Fitting a minibinder to dihydrodipicolinate reductase

A surface rich in aromatic rings and edged with charged loops poses a double problem: a binder must cover the oily side chains without stranding the nearby charges away from water or a partner. The target here presents such a site. It is dihydrodipicolinate reductase from Aliiroseovarius sp., possibly a single domain of it, and the binder is a 91-residue miniprotein. All structures and outcomes below are computed predictions, with no laboratory measurement behind them.

Target sequence: MMRALPLALLLLAPVSLHAQPLLDGAGFAAATQGNTFVFSLDGVPYGAEQYLPGNRVNWSFLDGRCLAGHWWQEAQKICFAYEDRPGENQCWEFWQEGGGLRTRFTGDGAGGAVYSAQIAPEPLYCMGPDAGV

Starting binder: PIPIELYRVVLKDKKGNTQEFFIVKADDKVIFLVMDDSGEYVSAKSIEEAIEYFAKKQGIKEYTVTIYEAKNGEFIPDEDSGEKYKYLEEE

The predicted pose of the binder on its target:
């Protein structure tokens, strides 16, 4: 007795709960401009980035020191360069999730860790330390 | 943002008490502790220096250390797992 299987289910379900579109440069600017975001990995805050006009940024490892930089779009990625790290461009994929941002460093490939970023309540305070710190 | 290596470090004293903190490493020159209970961030020259600093600050004279590195959404044991550290002497 033969039974033909239905040829349904050519459509694959999204791999994630919903495929979140990656932010392009305009979307990233709209989501970040004028704010400071605290970045976390596995629930551990480790840095913050202030987003300024003209695609400028200030990054801090939350040690009271700031690194000046800027960002630009490359394809589906947002890339960053910092003044103290010449030639070390950091390209990321960003998407919105749960009122904040999620991001993955593209240098780690598709299996790289996913970071979280949330708006900080205060602007980043950028003052270089005195000698001896 | 700048990508990092994240370590969870667990110290176990002679009484079996454990304490935990995190180490962030961005490169060979940017390494710091994240003090989980105080939120304090402290620079270190190496992972070993960070562990010694934490143990001294917590008053732990003799301990074993287990280090886990965050990889693919989980912490996996790293090289110094189970190694015994102690700082020299009280005071």
């Amino acid at each position: 007795m033969m039974r033909a299987l239905p040829l349904a289910l050519l459509l694959l379900a999204p791999v994630s709960l919903h495929a979140q579109p990656l932010l392009d440069g305009a979307g990233f600017a709209a989501a970040t401009q004028g704010n400071t975001f605290v970045f976390s990995l596995d629930g551990v805050p480790y840095g913050a980035e202030q987003y300024l006009p003209g695609n400028r940024v200030n990054w801090s490892f939350l040690d009271g020191r700031c690194l000046a930089g800027h960002w630009w779009q490359e394809a589906q990625k947002i890339c960053f360069a910092y003044e103290d790290r010449p030639g070390e461009n950091q390209c990321w994929e960003f998407w919105q999730e749960g009122g904040g941002l999620r991001t993955r460093f593209t240098g780690d490939g598709a299996g790289g860790a996913v970071y979280s970023a949330q708006i900080a309540p205060e602007p980043l305070y950028c003052m270089g330390p005195d000698a001896g710190v | 943002p700048i990508p990092i290596e994240l370590y969870r470090v667990v110290l176990k004293d002679k009484k079996g008490n454990t304490q935990e903190f995190f180490i962030v490493k961005a490169d060979d020159k940017v390494i710091f502790l994240v003090m989980d209970d105080s939120g304090e961030y402290v620079s270190a020259k190496s992972i070993e220096e960070a562990i010694e600093y934490f143990a001294k600050k917590q008053g732990i004279k003799e301990y074993t250390v287990t280090i886990y590195e965050a990889k693919n959404g989980e912490f996996i044991p790293d090289e110094d797992s189970g190694e015994k550290y102690k700082y020299l002497e009280e005071e």

The binder's first four residues lie against the target's aromatic side chains, while its strands cover target Val44 and Phe61. Each design is made from the running best, initially this starting binder, and compared with it. Edited residues always belong to the binder.

The first design changes alanine 70 to serine, at a strand position that grazes target Asp42. The score is about the same, so the edit is not kept. The new hydroxyl hydrogen-bonds to Asp42, perhaps merely replacing bonds that both groups made with water.

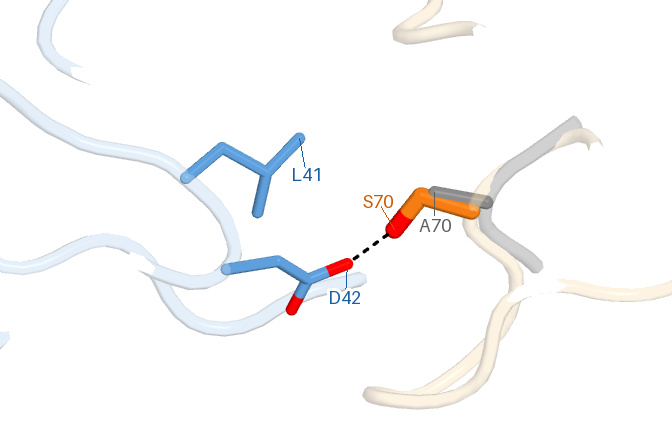
Alanine 70 to serine beside target Leu41 and Asp42, with the old side chain gray, the new one orange and the target's residues blue. Throughout, dashed lines are the polar contacts of just the one model drawn; some don't hold up in repeat predictions, and the text doesn't count them.

The next design combines proline 1 to histidine, isoleucine 2 to leucine, leucine 6 to phenylalanine and valine 34 to alanine. Pro1 nestles among target Phe39, Trp59, Phe80, Trp92 and Phe94, and Ile2 meets target Trp59, Phe61, Tyr82 and Arg85. Leu6 and Val34 both touch target Val44. The result is far inferior by the score. The binder shifts: His1 leaves most of the aromatic pocket, Leu2 takes over the partners of binder Pro3, and Ala34 loses contact. A displaced N-terminus is a plausible cause, though no single edit can be blamed.

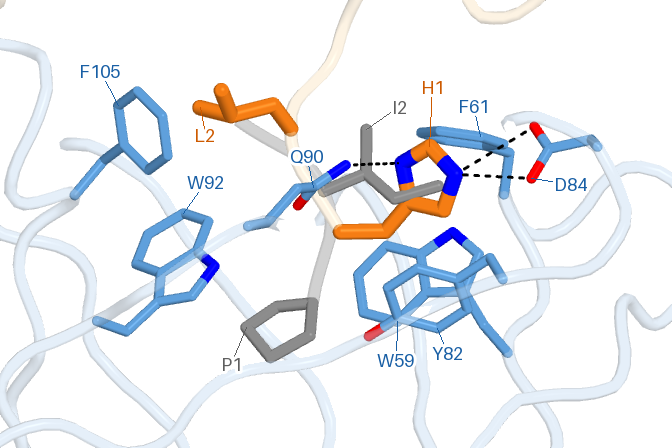
Proline 1 to histidine and isoleucine 2 to leucine, with target Trp59, Phe61, Tyr82 and Trp92.

Isoleucine 31 to threonine alters a strand residue with no lasting target contact. By the score, this is a tie. Thr31 brushes target Phe61, and new contacts elsewhere with target Asp63 may offset the packing lost by binder Val30 and Val34.

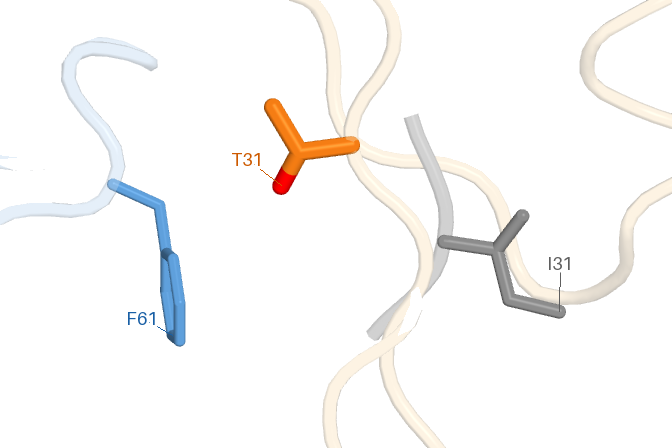
Isoleucine 31 to threonine near target Phe61.

Another design makes four edits: proline 1 to threonine, isoleucine 4 to leucine, phenylalanine 32 to aspartate and asparagine 72 to tryptophan. Pro1 occupies the pocket, Ile4 lies against target Leu41, Tyr46 and Tyr115, Phe32 meets target Phe61, and Asn72 skims target Gly111. This design is far inferior by the score. It cannot be placed reliably on the target, so its contacts are unknown. Making two hydrophobic contact residues polar may be too costly.

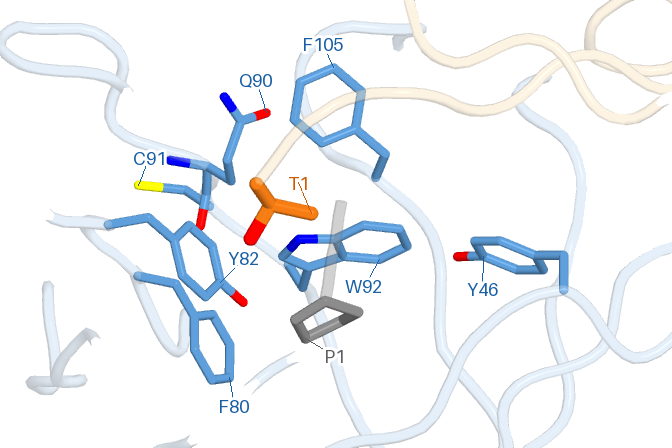
Proline 1 to threonine, overlaid on the earlier pose, with target Tyr46, Phe80, Tyr82 and Trp92.

Alanine 26 to serine comes with aspartate 27 to glycine, phenylalanine 32 to valine and glutamate 48 to lysine. Ala26 and Phe32 touch target Phe61, Asp27 forms a salt bridge with target Arg85, and Glu48, on the helix, has no target partner. The score hardly moves. Val32 still reaches Phe61, and a hydrogen bond from Ser26 to Arg85 may compensate for the lost bridge.

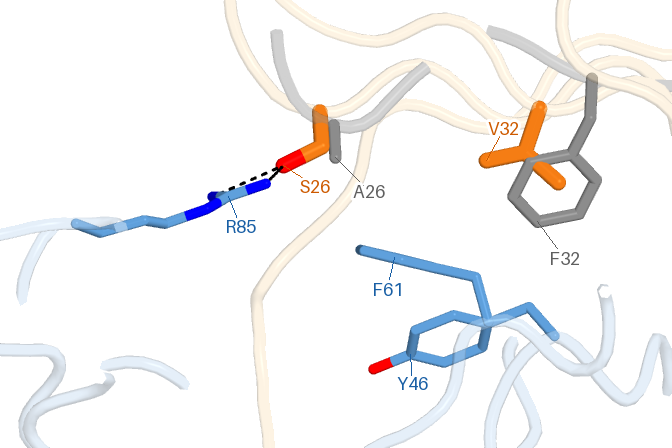
Alanine 26 to serine and phenylalanine 32 to valine, with target Tyr46, Phe61 and Arg85.

Leucine 6 to phenylalanine is now tried alone, where the first strand rests on target Leu41 and Val44. It is inferior by the score. The ring touches the same two residues, so the contacts do not explain the loss, although a flat, bulky group may fit less comfortably.

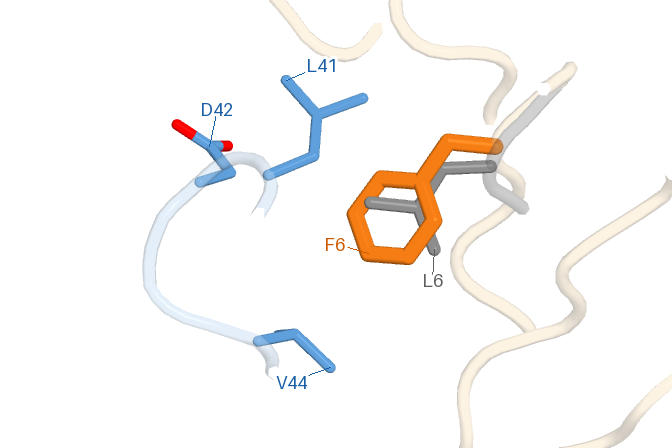
Leucine 6 to phenylalanine beside target Leu41, Asp42 and Val44.

Phenylalanine 75 to leucine shrinks a strand residue that leans on target Asp42. The design scores level with the running best. Leu75 only just reaches Asp42, suggesting that this contact contributes little.

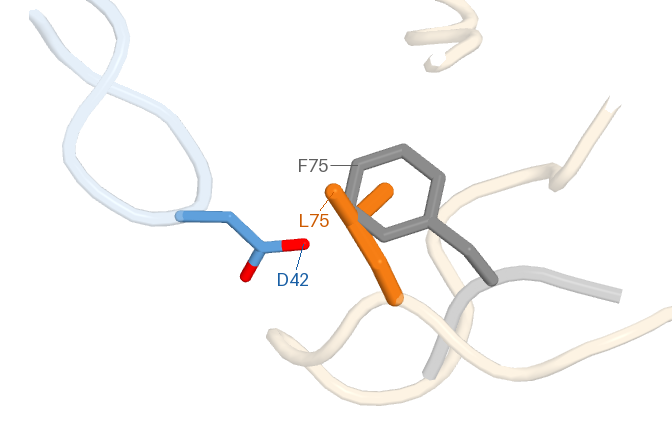
Phenylalanine 75 to leucine beside target Asp42.

The next edits are proline 1 to arginine, leucine 6 to lysine, phenylalanine 22 to asparagine and aspartate 27 to glycine. Between them, the old residues engage the target's pocket, its Leu41 and Val44, and its Arg85. By the score the design is far inferior, and no dependable binding arrangement emerges. Charged and polar groups probably pay heavily to shed water against these oily surfaces.

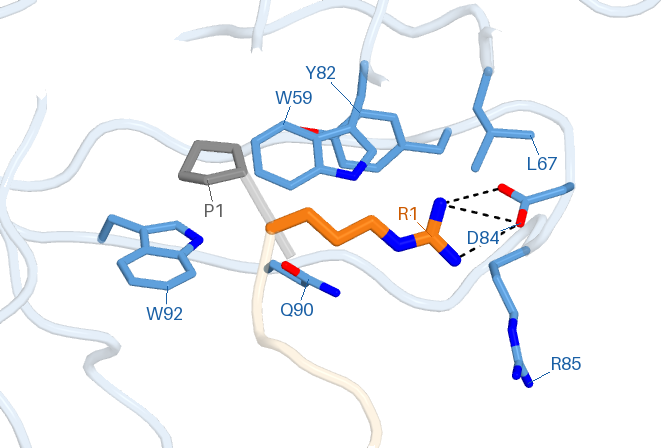
Proline 1 to arginine, with target Trp59, Tyr82, Asp84 and Trp92.

A further design joins isoleucine 31 to threonine, phenylalanine 32 to valine, alanine 70 to serine and glycine 82 to serine. Phe32 rests on target Phe61 and Ala70 grazes target Asp42, while the other two have no stable partner. The combination is superior by the score and becomes the running best, carrying all four edits forward. Ser70 hydrogen-bonds to Asp42, but the other new residues make no persistent contact. Since that bond alone made no difference earlier, the contacts leave the gain unexplained.

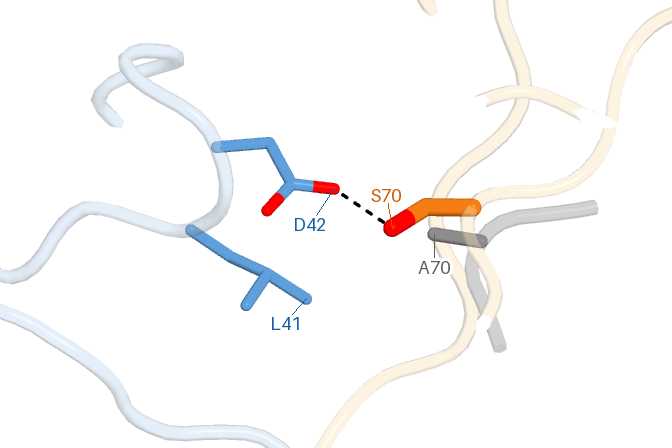
Alanine 70 to serine, with target Leu41 and Asp42.

Aspartate 36 to valine replaces a loop residue that has no regular contact with the target. This design is superior by the score, and Val36 joins the running best. The valine lightly touches target Val44, and binder Ile2 recovers a contact with target Arg85 lost in the previous step. Removing a charge near a hydrophobic patch may matter more than the slight new packing.

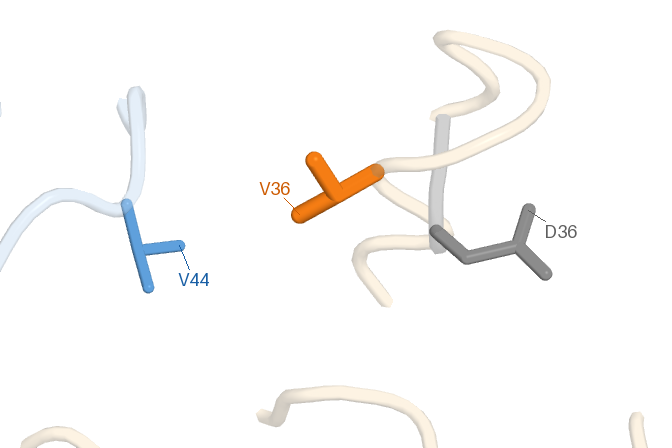
Aspartate 36 to valine near target Val44.

Proline 1 to lysine is then combined with isoleucine 4 to valine, alanine 26 to arginine and valine 36 to isoleucine. On the target, the old residues meet the pocket, the patch around Leu41, Phe61 and Val44, respectively. The outcome is inferior by the score. Lys1 stays in the pocket and adds hydrogen bonds to target Tyr46 and Glu49, and Ile36 settles against Val44. However, Val4 loses Leu41, and Arg26, while pairing with target Asp84, approaches the like-charged target Arg85. Charge burial, repulsion or lost packing could each outweigh the added contacts.

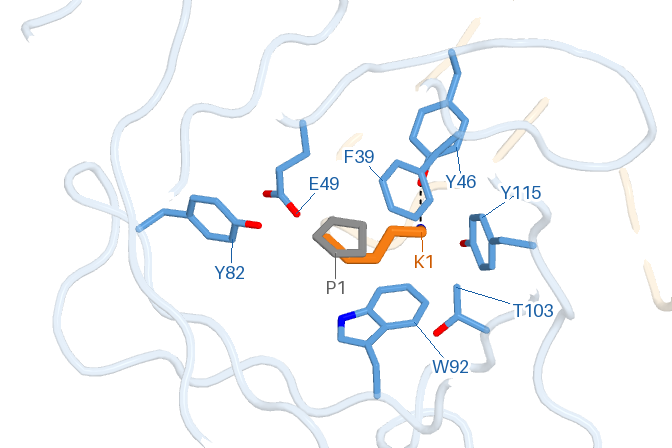
Proline 1 to lysine among target Phe39, Tyr46, Glu49 and Trp92.

Tyrosine 41 to threonine edits a strand residue that covers target Pro45 and Leu62 and hydrogen-bonds to the Pro45 backbone. The score marks it as inferior. Thr41 touches Leu62 and bonds to its backbone but no longer reaches Pro45, so the tyrosine's length probably matters.

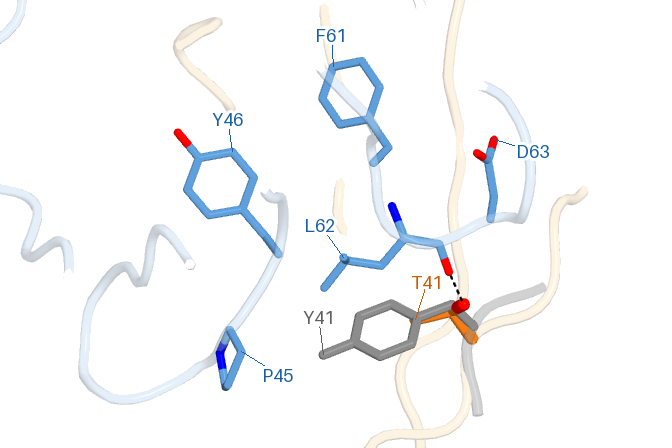
Tyrosine 41 to threonine, with target Pro45, Leu62 and Asp63.

Proline 3 to methionine changes a residue in the N-terminal loop, lying on target Trp92 and Phe105. The score is essentially unchanged. Met3 keeps both partners and adds packing and a backbone hydrogen bond with target Gln90, gains that its greater flexibility may cancel.

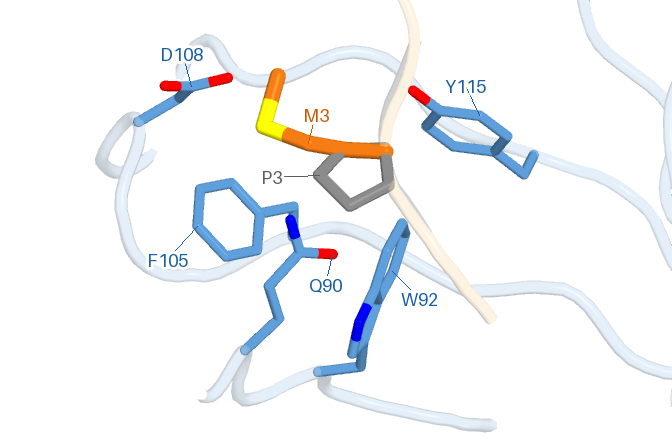
Proline 3 to methionine beside target Gln90, Trp92 and Phe105.

Next come isoleucine 2 to leucine, phenylalanine 22 to alanine, valine 30 to leucine and tyrosine 41 to tryptophan. Ile2 and Val30 share target Phe61, Phe22 covers target Val44, and Tyr41 holds target Pro45. Together the edits are far inferior by the score. Leu2 retains the old partners, but Ala22 scarcely reaches Val44, Leu30 and binder Val24 lose Phe61, and Trp41 packs without the hydrogen bond. Several losses probably add up.

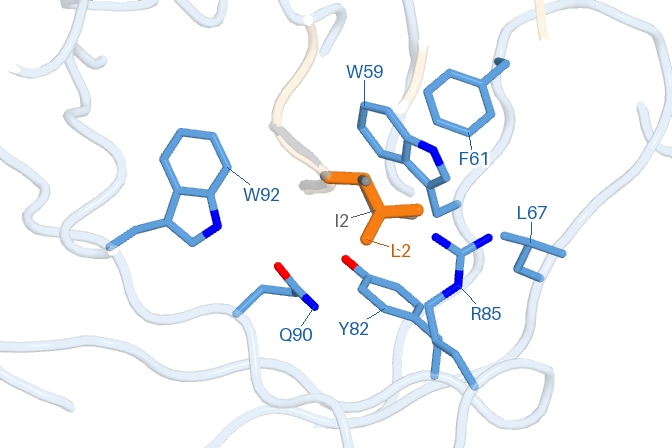
Isoleucine 2 to leucine among target Trp59, Phe61, Tyr82 and Arg85.

Another set comprises phenylalanine 22 to asparagine, tyrosine 41 to leucine, serine 70 to tyrosine and aspartate 78 to glutamate. The first three contact target Val44, Pro45 and Asp42, respectively, while Asp78 has no partner. The design proves far inferior by the score. Asn22 puts a polar amide against Val44, Leu41 of the binder keeps only target Leu62, and Tyr70 lies on target Leu41 and Asp42 as binder Phe75 loses its contact. Positions 22 and 41 are again plausible causes, though neither is isolated here.

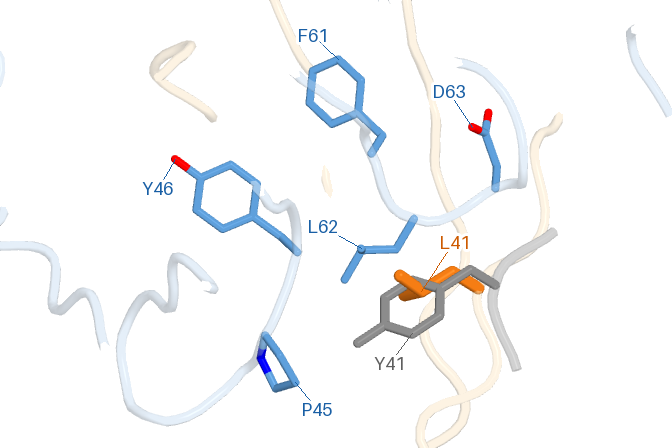
Tyrosine 41 to leucine, with target Pro45, Tyr46 and Leu62.

Serine 70 to alanine removes the hydroxyl that bonds to target Asp42. The two designs score alike, and Ser70 stays. Ala70 merely brushes Asp42, again suggesting that this hydrogen bond is worth little.

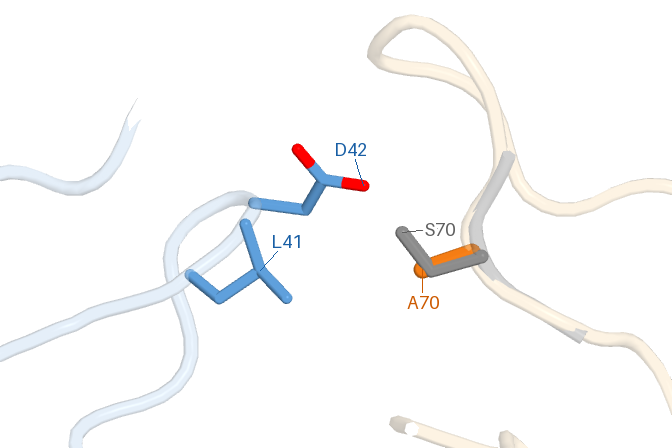
Serine 70 to alanine beside target Leu41 and Asp42.

Aspartate 27 to asparagine neutralizes a loop residue that pairs with target Arg85 but also sits near target Glu88. No clear change in score follows. Asn27 touches both only faintly, so an attraction and a repulsion may vanish together.

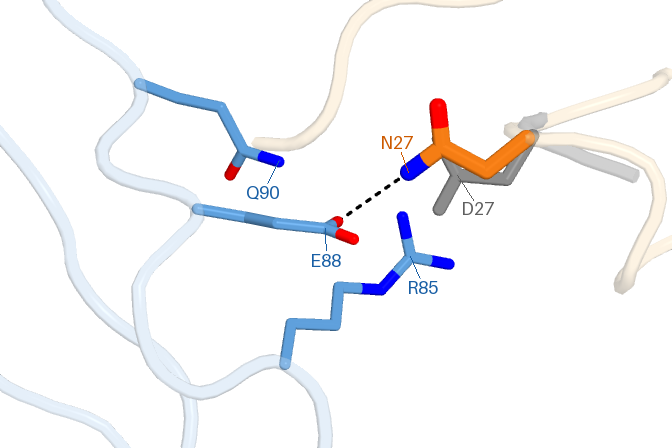
Aspartate 27 to asparagine, with target Arg85, Glu88 and Gln90.

Valine 24 to isoleucine enlarges a strand residue set against target Tyr46 and Phe61. The score is comparable, and the running best stands. Ile24 keeps both partners while binder Ile4 loses its packing against target Tyr115, so the extra carbon seems to offer no net benefit.

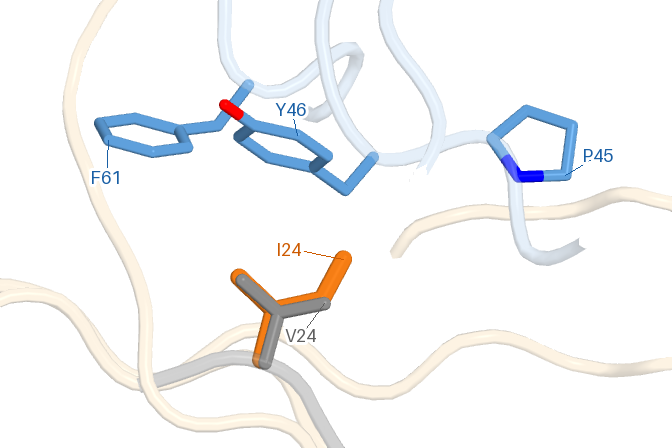
Valine 24 to isoleucine beside target Pro45, Tyr46 and Phe61.

The overall best carries isoleucine 31 to threonine, phenylalanine 32 to valine, aspartate 36 to valine, alanine 70 to serine and glycine 82 to serine. It is far superior to the start by the score, and its interface is predicted with confidence.

Final binder: PIPIELYRVVLKDKKGNTQEFFIVKADDKVTVLVMVDSGEYVSAKSIEEAIEYFAKKQGIKEYTVTIYESKNGEFIPDEDSSEKYKYLEEE

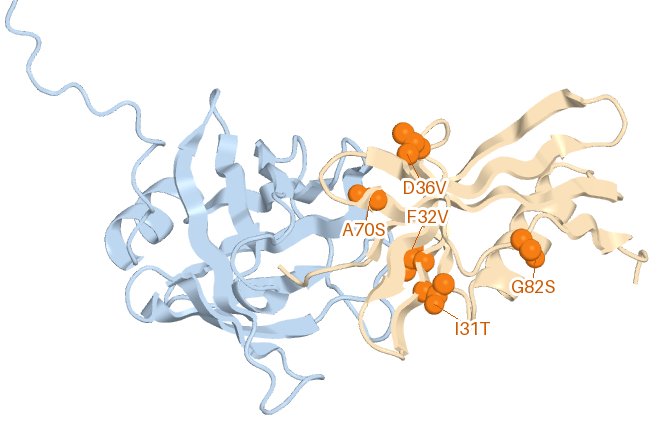
The whole final complex, with the target pale blue, the binder pale orange and the side chains that differ from the start as orange spheres.

The predictions favor a binder whose nonpolar N-terminus fits the target's aromatic cluster, with Pro1 in the pocket and Ile2 and Ile4 alongside. Every design with a polar or charged residue at position 1 fares worse, though always in company with other edits. Position 3 accepts proline or methionine. On the binder's strands, the predictions prefer leucine to phenylalanine at 6, and at 41 a tyrosine that both spans target Pro45 and Leu62 and bonds to the backbone. Near target Val44 they favor valine over aspartate at binder position 36 and, less certainly, a large hydrophobic residue at 22.

The polar contacts made by binder positions 27 and 70 appear dispensable for predicted affinity. What seems best avoided is placing charges against the oily surfaces, thinning the packing there, or assuming that more contacts must mean a better design.